Target, an IS110 family transposase from Gammaproteobacteria (possibly a single domain of it): MSTSSTFFIGLDVHKETTDVAYCVDNSRDEPTYHGTIPTNIRSINKLIKKYKGLATHLCVVYEAGPCGFWLYRHLAKHGIECWAVAPAFIPKAPGDKVKTDRRDAIALARMCK

Starting antibody Fv: VH: EVQLQQSGAELVKPGASVKLSCTASGFTFTYALFHWVKQRPEQGLEWIGRILLKNGDTKYDPKFQGKATITADTSSNSAYLQLSSLTSEDTAVYYCSRQDFPFSESYWGQGTLVTVSA VL: DIQMTQSPSSLSASLGGKVTITCKASQDIYFLLAWYQHKPGKGPRLLIHYASILKPGIPSRFSGSGSGRDYSFSISNLEPEDIATYYCLQFLYTSTFGGGTKLEIK

A model of the two together, with the target as the first chain:
């Protein structure tokens, strides 16, 4: 009887908007693109509340950088596992030209499983 | 428990090249970085560069551009450091290190002594 | 290129005492900083990750703090096994070690 699952939520965080994708650790399916949310605490909390009801454990992942370590601190304060991933693991260095944020969020979620 | 085994000590002549190896065991490769680090006698640690195992992407410290070449072989879970045009300044212990996603957990090899002597 | 300036280069302190080591980065490194202990004949040992997160198994007398460009590392209740060289390492895009701090117990 399996009662455990982890939802990986990939966030591509930008100044005004954040792209969101997710996947489940016991699935071979490609991550699902959720969409875009505003970059603020209220929107992040709403997102977390939605997915916390769907899995026994949430893990949020985003690329560390100027967009802030505030997200890691906020999630840790509220007991949500979070990884601010070093850019070195991601094929594109920060400071490159703007890329498609949907693909970046999906890639982050995929890296977790 | 990840373990890194480095190749044995090297005694080489100035102007030659050498290729060092580092082999990982005890884990599954999804996303990992292999790093190479130099320590000269009585000196601190210097980061040489790293390779992302999944796609072969490399980065180097500018001081080692043209001196060091880092490669990897995913089938053998191995990374390599080639040092060219050796001089006495290349005499050092060379460490490999593996950094795993997502916790950036780091594992270190035992080090390989390279001695450059006429 | 990210430069790391570590201070001091050497320390001498008494058993049971406390020491503090600092590293300053040439730019914001967003808490992507580790502290390592290095003893002769062994590979470096990770003590603290993400500036302040103690690696499991490392005694709580080791601590780290800081933000932006300025980071510090402390050892309290110094013990004889703490004799080593300590390094900070930034790991944002590439990696850069600080110059190191040799710690001796007098």
């Amino acid at each position: 009887m399996s009662t455990s699952s982890t939802f990986f939520i990939g966030l591509d965080v930008h100044k005004e908007t954040t792209d969101v994708a997710y996947c489940v650790d016991n699935s071979r399916d490609e991550p699902t693109y959720h969409g875009t949310i505003p970059t603020n605490i209220r929107s992040i909390n709403k997102l977390i509340k939605k997915y916390k009801g769907l899995a026994t454990h949430l893990c949020v992942v985003y690329e560390a950088g100027p967009c802030g370590f505030w997200l890691y601190r906020h999630l840790a304060k509220h007991g949500i596992e979070c990884w601010a991933v070093a850019p070195a693991f991601i094929p594109k260095a920060p400071g490159d030209k703007v890329k498609t944020d949907r693909r970046d969020a999906i890639a982050l979620a995929r890296m977790c499983k | 428990e990840v373990q890194l085994q480095q190749s044995g000590a090297e005694l080489v002549k100035p102007g030659a090249s050498v290729k060092l190896s580092c082999t990982a065991s005890g884990f599954t490769f999804t996303y990992a970085l292999f790093h190479w680090v130099k320590q000269r006698p009585e000196q601190g640690l210097e980061w040489i560069g790293r390779i992302l195992l999944k796609n072969g992407d490399t980065k180097y410290d500018p001081k080692f551009q043209g001196k060091a070449t880092i490669t990897a072989d995913t089938s053998s879970n191995s990374a390599y450091l080639q040092l060219s045009s050796l001089t006495s300044e290349d005499t050092a212990v060379y460490y490999c290190s593996r950094q795993d996603f997502p916790f950036s957990e780091s594992y270190w090899g035992q080090g390989t002594l390279v001695t450059v002597s006429a | 290129d990210i430069q790391m300036t570590q201070s001091p280069s050497s320390l001498s302190a008494s058993l049971g005492g406390k020491v503090t080591i600092t590293c300053k980065a040439s730019q914001d490194i967003y808490f992507l900083l580790a502290w390592y202990q290095h003893k002769p004949g062994k590979g470096p040992r990770l003590l603290i990750h993400y500036a302040s997160i103690l690696k499991p198994g490392i005694p709580s007398r080791f601590s780290g703090s800081g933000s932006g460009r300025d980071y510090s590392f402390s050892i309290s209740n110094l013990e004889p096994e703490d004799i080593a060289t300590y390094y900070c390492l930034q790991f944002l895009y590439t990696s850069t070690f600080g110059g190191g701090t040799k710690l001796e117990i007098k």

The site is largely nonpolar. It takes in the target's helical residues Phe69, Tyr72, Pro87 to Phe89, Met111 and Cys112, a strand from Trp83 to Val85, and loop residues including Ala64 to Pro66, Glu81, Ala86 and Pro91. Antibody residues are marked heavy or light and numbered sequentially along each chain; residues given without a chain are the target's. All structures here are computed, and every statement about binding is a prediction drawn from a modeled interface, with nothing measured.

Round 1 makes the replacements light Phe31Gly + Tyr93Asn + Thr94Ser, and predicted affinity decreases relative to the starting design. Light Phe31 in CDR-L1 rests against target Phe69, a contact glycine cannot keep. In CDR-L3, light Tyr93 lies against Pro87, whereas asparagine only grazes Pro87 and Ala88. Neither residue at light 94 holds a steady contact. Light Ile53 picks up Tyr72, but the loss of aromatic surface probably outweighs this, though no single replacement can be blamed.

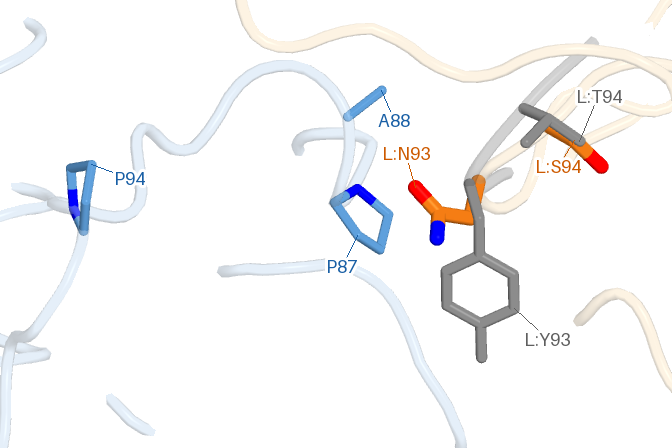
Light Tyr93Asn + Thr94Ser beside target Pro87, Ala88 and Pro94, with old side chains gray, new ones orange and target residues blue. In every panel, a dashed line is a polar contact in that particular model; only those that persist from model to model count as bonds in the text.

Round 2 tries heavy Phe103Pro in CDR-H3, which is predicted to be tolerated, with no clear gain. The phenylalanine's contact with target Trp83 disappears, as does that of heavy Phe101 with Cys112. Meanwhile light Ile53 meets Tyr72 and light Leu92 forms a backbone-to-backbone hydrogen bond with Ala88, so losses and gains may cancel. The starting design stays in place.

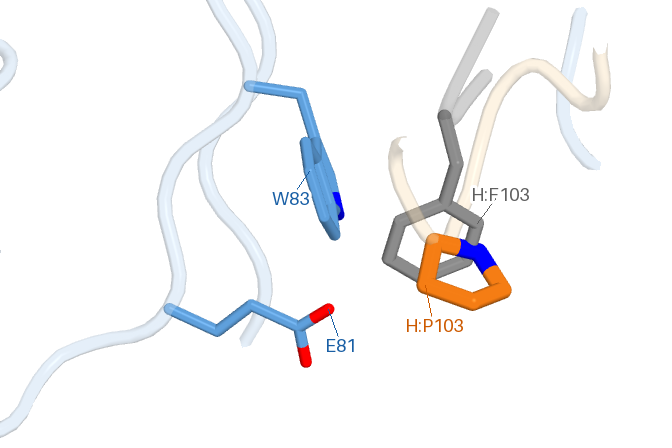
Heavy Phe103Pro with target Glu81 and Trp83.

In round 3, heavy Pro102Lys is predicted to bind more tightly and becomes the best design so far. Proline and lysine both lie against target Trp83, and heavy Phe101 loses Cys112, so the contacts alone do not explain the gain. Lysine may suit this CDR-H3 position because its flexible hydrocarbon stem can follow the indole ring while its charged tip stays exposed.

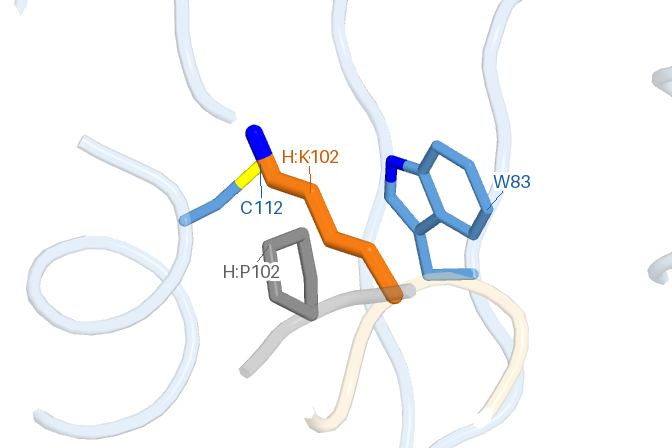
Heavy Pro102Lys with target Trp83 and Cys112.

Round 4 adds heavy Phe29Tyr in CDR-H1, and the design is predicted to bind more weakly. Neither ring is in steady contact with the target, and heavy Phe101 even regains Cys112. The contacts offer no reason for the decline, and the replacement is not kept.

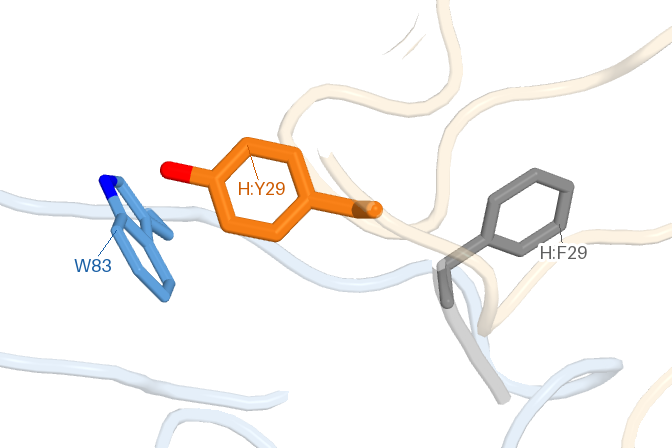
Heavy Phe29Tyr with target Trp83, the old binder laid onto the new pose.

With light Tyr50Val in round 5, predicted affinity decreases sharply. This CDR-L2 tyrosine sits against target Phe69 and Ala84 and donates or accepts a hydrogen bond at the Ala84 backbone. Valine keeps only Phe69. It is short and has no hydroxyl, so the likely cost is the loss of both reach and a polar anchor on the target's strand.

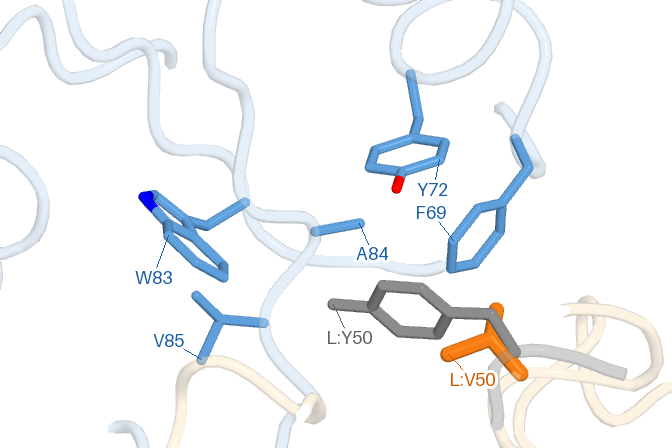
Light Tyr50Val with target Phe69, Tyr72, Trp83, Ala84 and Val85.

Round 6 tests heavy Gln99Lys in CDR-H3, which is predicted to be damaging. Lysine contacts target Phe89 just as glutamine does, but heavy Phe103 comes away from Trp83. A charge may be hard to accommodate in this nonpolar part of the interface, and the design is set aside.

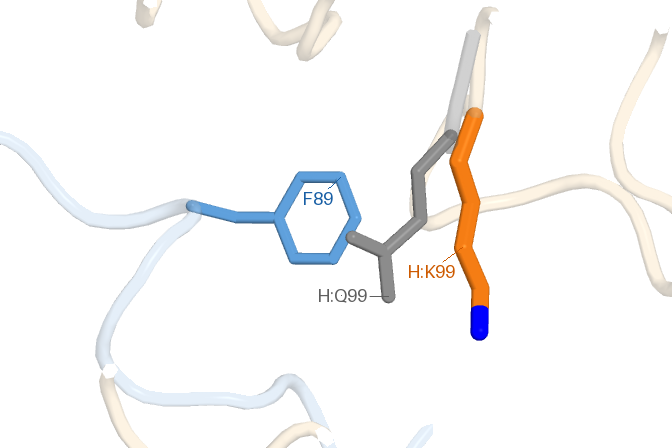
Heavy Gln99Lys with target Phe89.

Round 7 makes heavy Lys102Tyr, and predicted affinity decreases. Tyrosine still lies against target Trp83, so merely touching that ring is not enough. Since lysine outperforms both proline and tyrosine here, its flexibility or positive charge probably matters, and it stays.

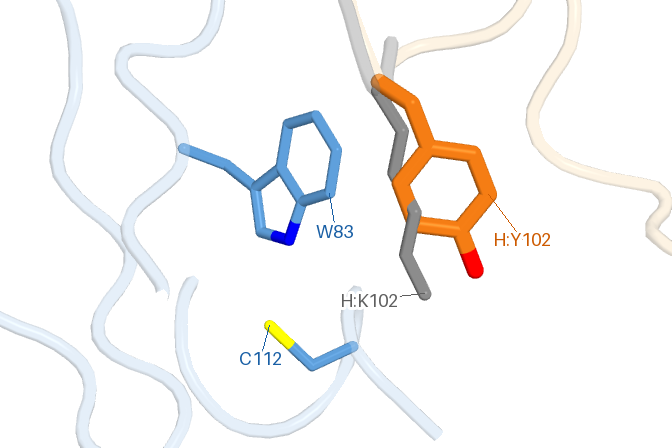
Heavy Lys102Tyr with target Trp83 and Cys112.

Round 8 combines heavy Leu33Ala + Phe103Trp with light Tyr30Asp, and the result is predicted to bind much more weakly. Heavy Leu33 in CDR-H1 covers target Ala88 and Phe89, while alanine reaches only Phe89. Heavy Trp103 meets Phe89 instead of Trp83, and heavy Gln99 loses Phe89. In CDR-L1, light Asp30 trades the tyrosine's packing against Gly65 and Pro66 for a hydrogen bond to the Gly65 backbone. Heavy Arg50 also bonds to the Ala88 backbone, and heavy Lys102 forms a salt bridge with Glu81. These polar gains apparently cannot pay for the disrupted packing, though the share of each replacement is unknown.

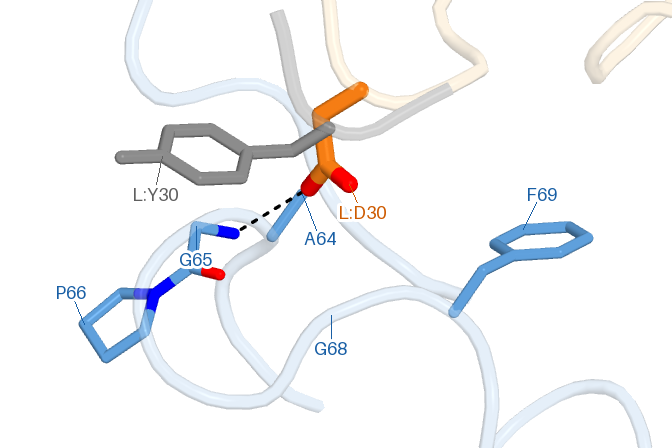
Light Tyr30Asp with target Ala64, Gly65, Pro66, Gly68 and Phe69.

In round 9, light Leu92Ile leaves predicted affinity about the same. Both isomers nestle against target Pro87 and make the backbone hydrogen bond with Ala88. This CDR-L3 position seems to accept either branching pattern, and leucine is retained.

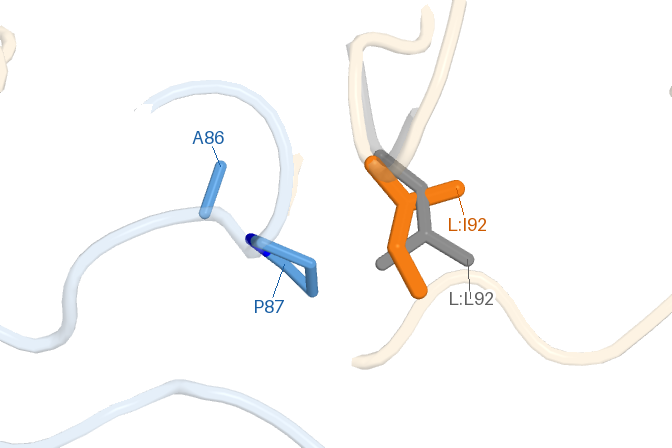
Light Leu92Ile with target Ala86 and Pro87.

Round 10 tries light Tyr30Leu, which is predicted to be tolerated. Leucine keeps target Gly65 but lets go of Pro66. Elsewhere heavy Phe101 regains Cys112, and light Tyr50 contacts Trp83 while heavy Phe103 leaves it. A smaller hydrophobic side chain appears adequate on this loop, but with no advantage it is not carried forward.

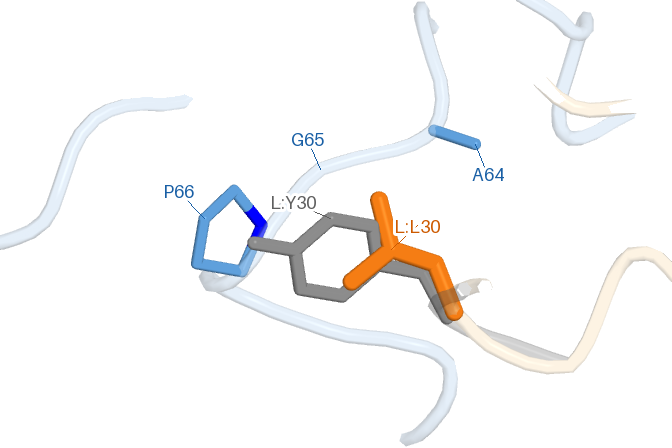
Light Tyr30Leu with target Ala64, Gly65 and Pro66.

Heavy Tyr31Gln, in round 11, makes little difference to predicted affinity. Glutamine in CDR-H1 preserves the tyrosine's contact with target Met111 and adds a hydrogen bond to its backbone. Heavy Ser104 bonds to the Ala86 backbone, while light Leu32 loses its contact with that residue. The extra hydrogen bonds bring no net benefit, perhaps because they only replace bonds to water, and tyrosine stays.

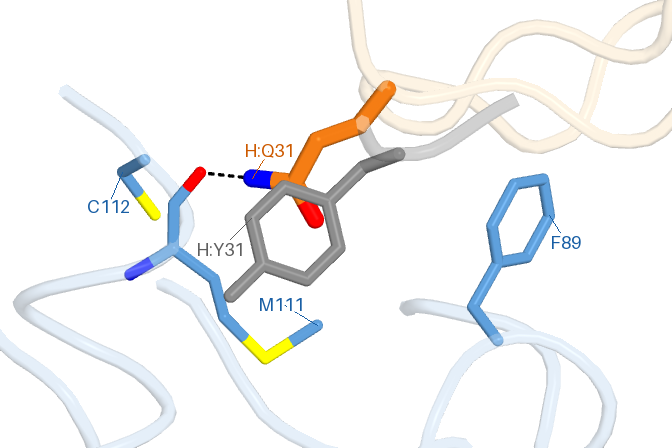
Heavy Tyr31Gln with target Phe89, Met111 and Cys112.

Round 12 joins heavy Tyr31His + Phe103Trp to light Tyr93Arg, and predicted affinity is essentially unchanged. Histidine holds on to target Met111, and tryptophan lies against Tyr72 instead of Trp83. Arginine keeps the Pro87 contact but brings its positive charge close to target Lys92. Heavy Phe101 gains Cys112, heavy Ser104 bonds to the Ala86 backbone and light Leu32 reaches Pro87, which may offset any repulsion. The set is not kept, but it suggests that tryptophan at heavy 103 need not cause a loss like that of round 8.

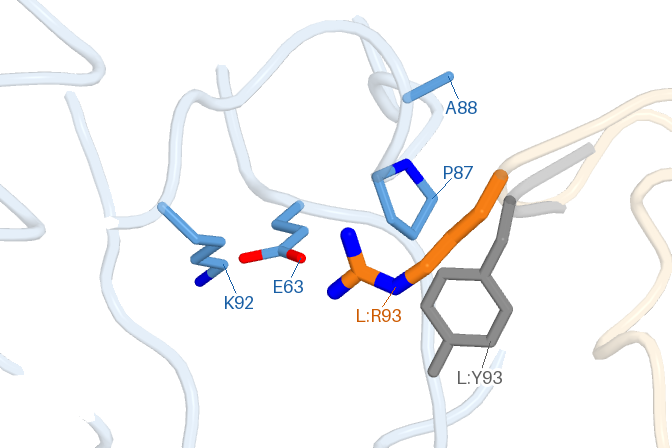
Light Tyr93Arg with target Glu63, Pro87, Ala88 and Lys92.

Round 13 makes heavy Leu52Val with light Tyr30Gln + Leu92Tyr, a set predicted to be severely damaging. Heavy Leu52 in CDR-H2 rests against target Phe89, which the shorter valine hardly reaches. Light Gln30 keeps Pro66 but loses Gly65. Light Tyr92 only skims Pro87 and Ala88, and the backbone hydrogen bond is gone. The whole pose shifts, separating heavy Gln99 from Phe89, heavy Phe103 from Trp83 and light Leu32 from Ala64. A ring may be too bulky at light 92, but the other replacements could also contribute.

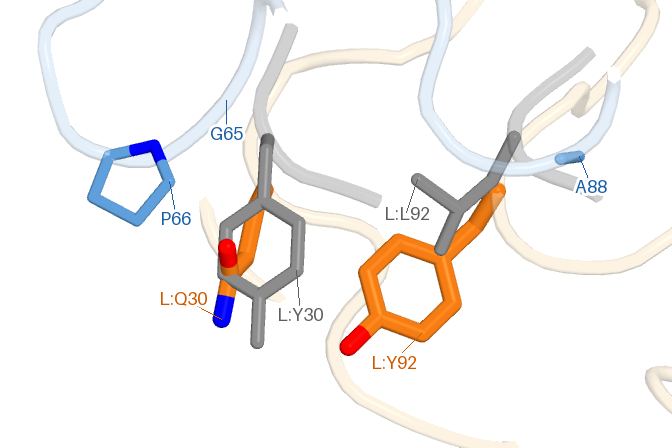
Light Tyr30Gln + Leu92Tyr with target Gly65, Pro66 and Ala88, the old binder laid onto the new pose.

In round 14, heavy Phe29Tyr + Gln99Met + Phe103Pro is predicted to bind more tightly, and all three pass into the best design so far. Heavy Tyr29 brushes target Cys112, methionine takes over the Phe89 contact, and proline now sits against Trp83. Heavy Phe101 regains Cys112, heavy Lys102 forms a salt bridge with Glu81, and light Tyr50 reaches Trp83. Methionine is a plausible contributor, being flexible, uncharged and well suited to an aromatic neighbor, but it is not tested alone. Individually, Phe29Tyr was predicted to be damaging and Phe103Pro neutral, each in a different background, so the gain belongs to the combination.

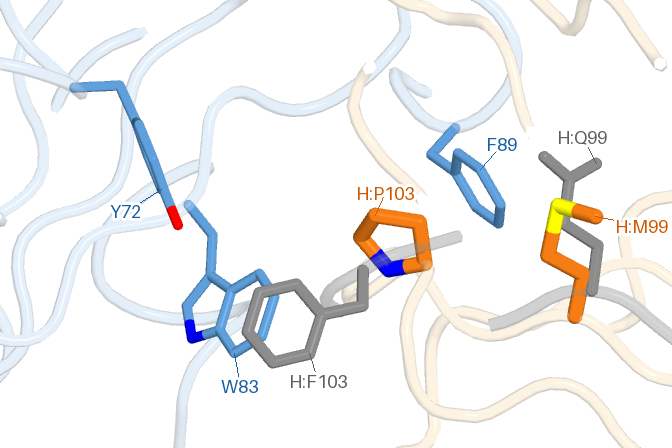
Heavy Gln99Met + Phe103Pro with target Tyr72, Trp83 and Phe89.

Round 15 introduces heavy Tyr31Gln + Leu33Met + Asp100Met, and predicted affinity decreases. Heavy Tyr31 now spans target Pro91 and Met111, whereas glutamine makes only glancing contact with Phe89 and Met111. Heavy Met33 keeps the leucine's contact with Phe89, and heavy 100 remains at the margin of that ring. The lost tyrosine packing is the most visible cost, although glutamine was tolerated in round 11 and is not isolated here. The set is dropped.

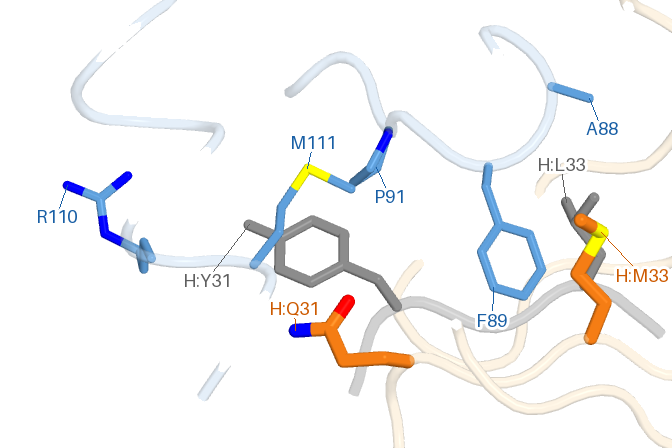
Heavy Tyr31Gln + Leu33Met with target Ala88, Phe89, Pro91, Arg110 and Met111.

Round 16 tests heavy Leu33Met + Met99Leu + Asp100Leu, which is predicted to be tolerated without improvement. Heavy Met33 adds target Ala88 to its Phe89 contact, and heavy Tyr29 bonds to the Met111 backbone. Heavy Leu99, however, largely loses the methionine's hold on Phe89, and heavy Leu100 is as peripheral as the aspartate was. These shifts seem to balance, and the best design so far stands.

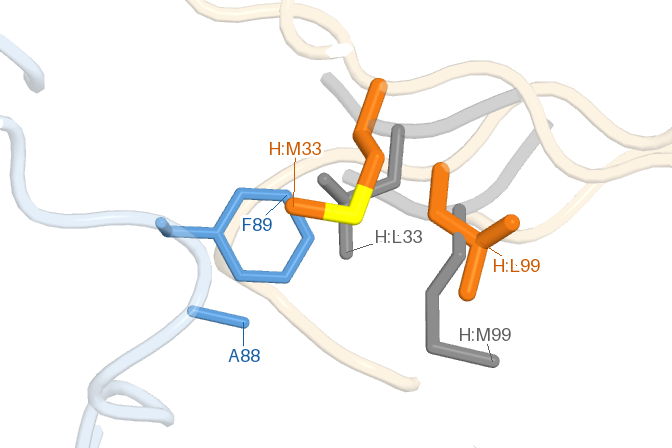
Heavy Leu33Met + Met99Leu with target Ala88 and Phe89.

The overall best is the round 14 design, carrying heavy Phe29Tyr + Gln99Met + Pro102Lys + Phe103Pro and an unchanged light chain. It is predicted to bind much more tightly than the start, and its interface is modeled with confidence.

Final antibody Fv: VH: EVQLQQSGAELVKPGASVKLSCTASGFTYTYALFHWVKQRPEQGLEWIGRILLKNGDTKYDPKFQGKATITADTSSNSAYLQLSSLTSEDTAVYYCSRMDFKPSESYWGQGTLVTVSA VL: DIQMTQSPSSLSASLGGKVTITCKASQDIYFLLAWYQHKPGKGPRLLIHYASILKPGIPSRFSGSGSGRDYSFSISNLEPEDIATYYCLQFLYTSTFGGGTKLEIK

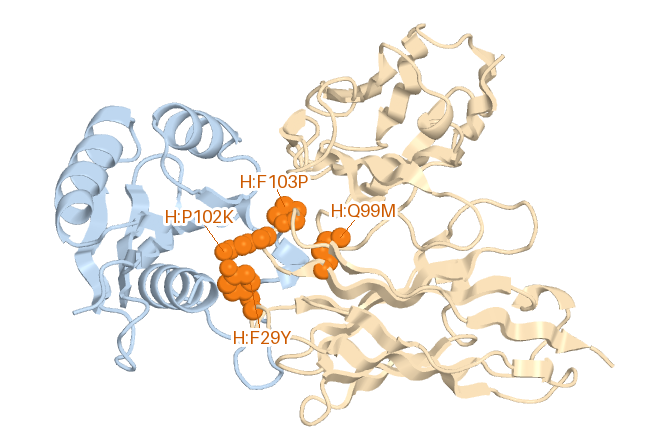
The whole final complex, with the target pale blue, the binder pale orange and side chains that differ from the start as orange spheres.

The predictions favor broad nonpolar coverage of this site, with a few well-placed polar contacts. Light Tyr50 is the clearest anchor, lying against target Phe69, Tyr72, Trp83 and Ala84 and bonding to the Ala84 backbone. Heavy Phe101, never replaced, bridges Val85, Phe89, Met111 and Cys112. Around Phe89, the favored side chains are uncharged and long enough to reach, as with heavy Leu33 and Met99. Beside Trp83 and Glu81, lysine is preferred at heavy 102, while heavy 103 accepts proline. Light 92 takes leucine or isoleucine against Pro87, keeping its backbone bond to Ala88, and light 30 takes tyrosine or leucine over the Gly65 loop. The rings of heavy Tyr31, light Phe31 and light Tyr93 are reasonable to retain, though heavy 31 and light 93 tolerate alternatives in some settings.

The predictions argue against valine at light 50, lysine at heavy 99 and tyrosine at heavy 102. Less specifically, they disfavor sets that shrink several hydrophobic contacts or exchange them for polar ones, even when new hydrogen bonds appear.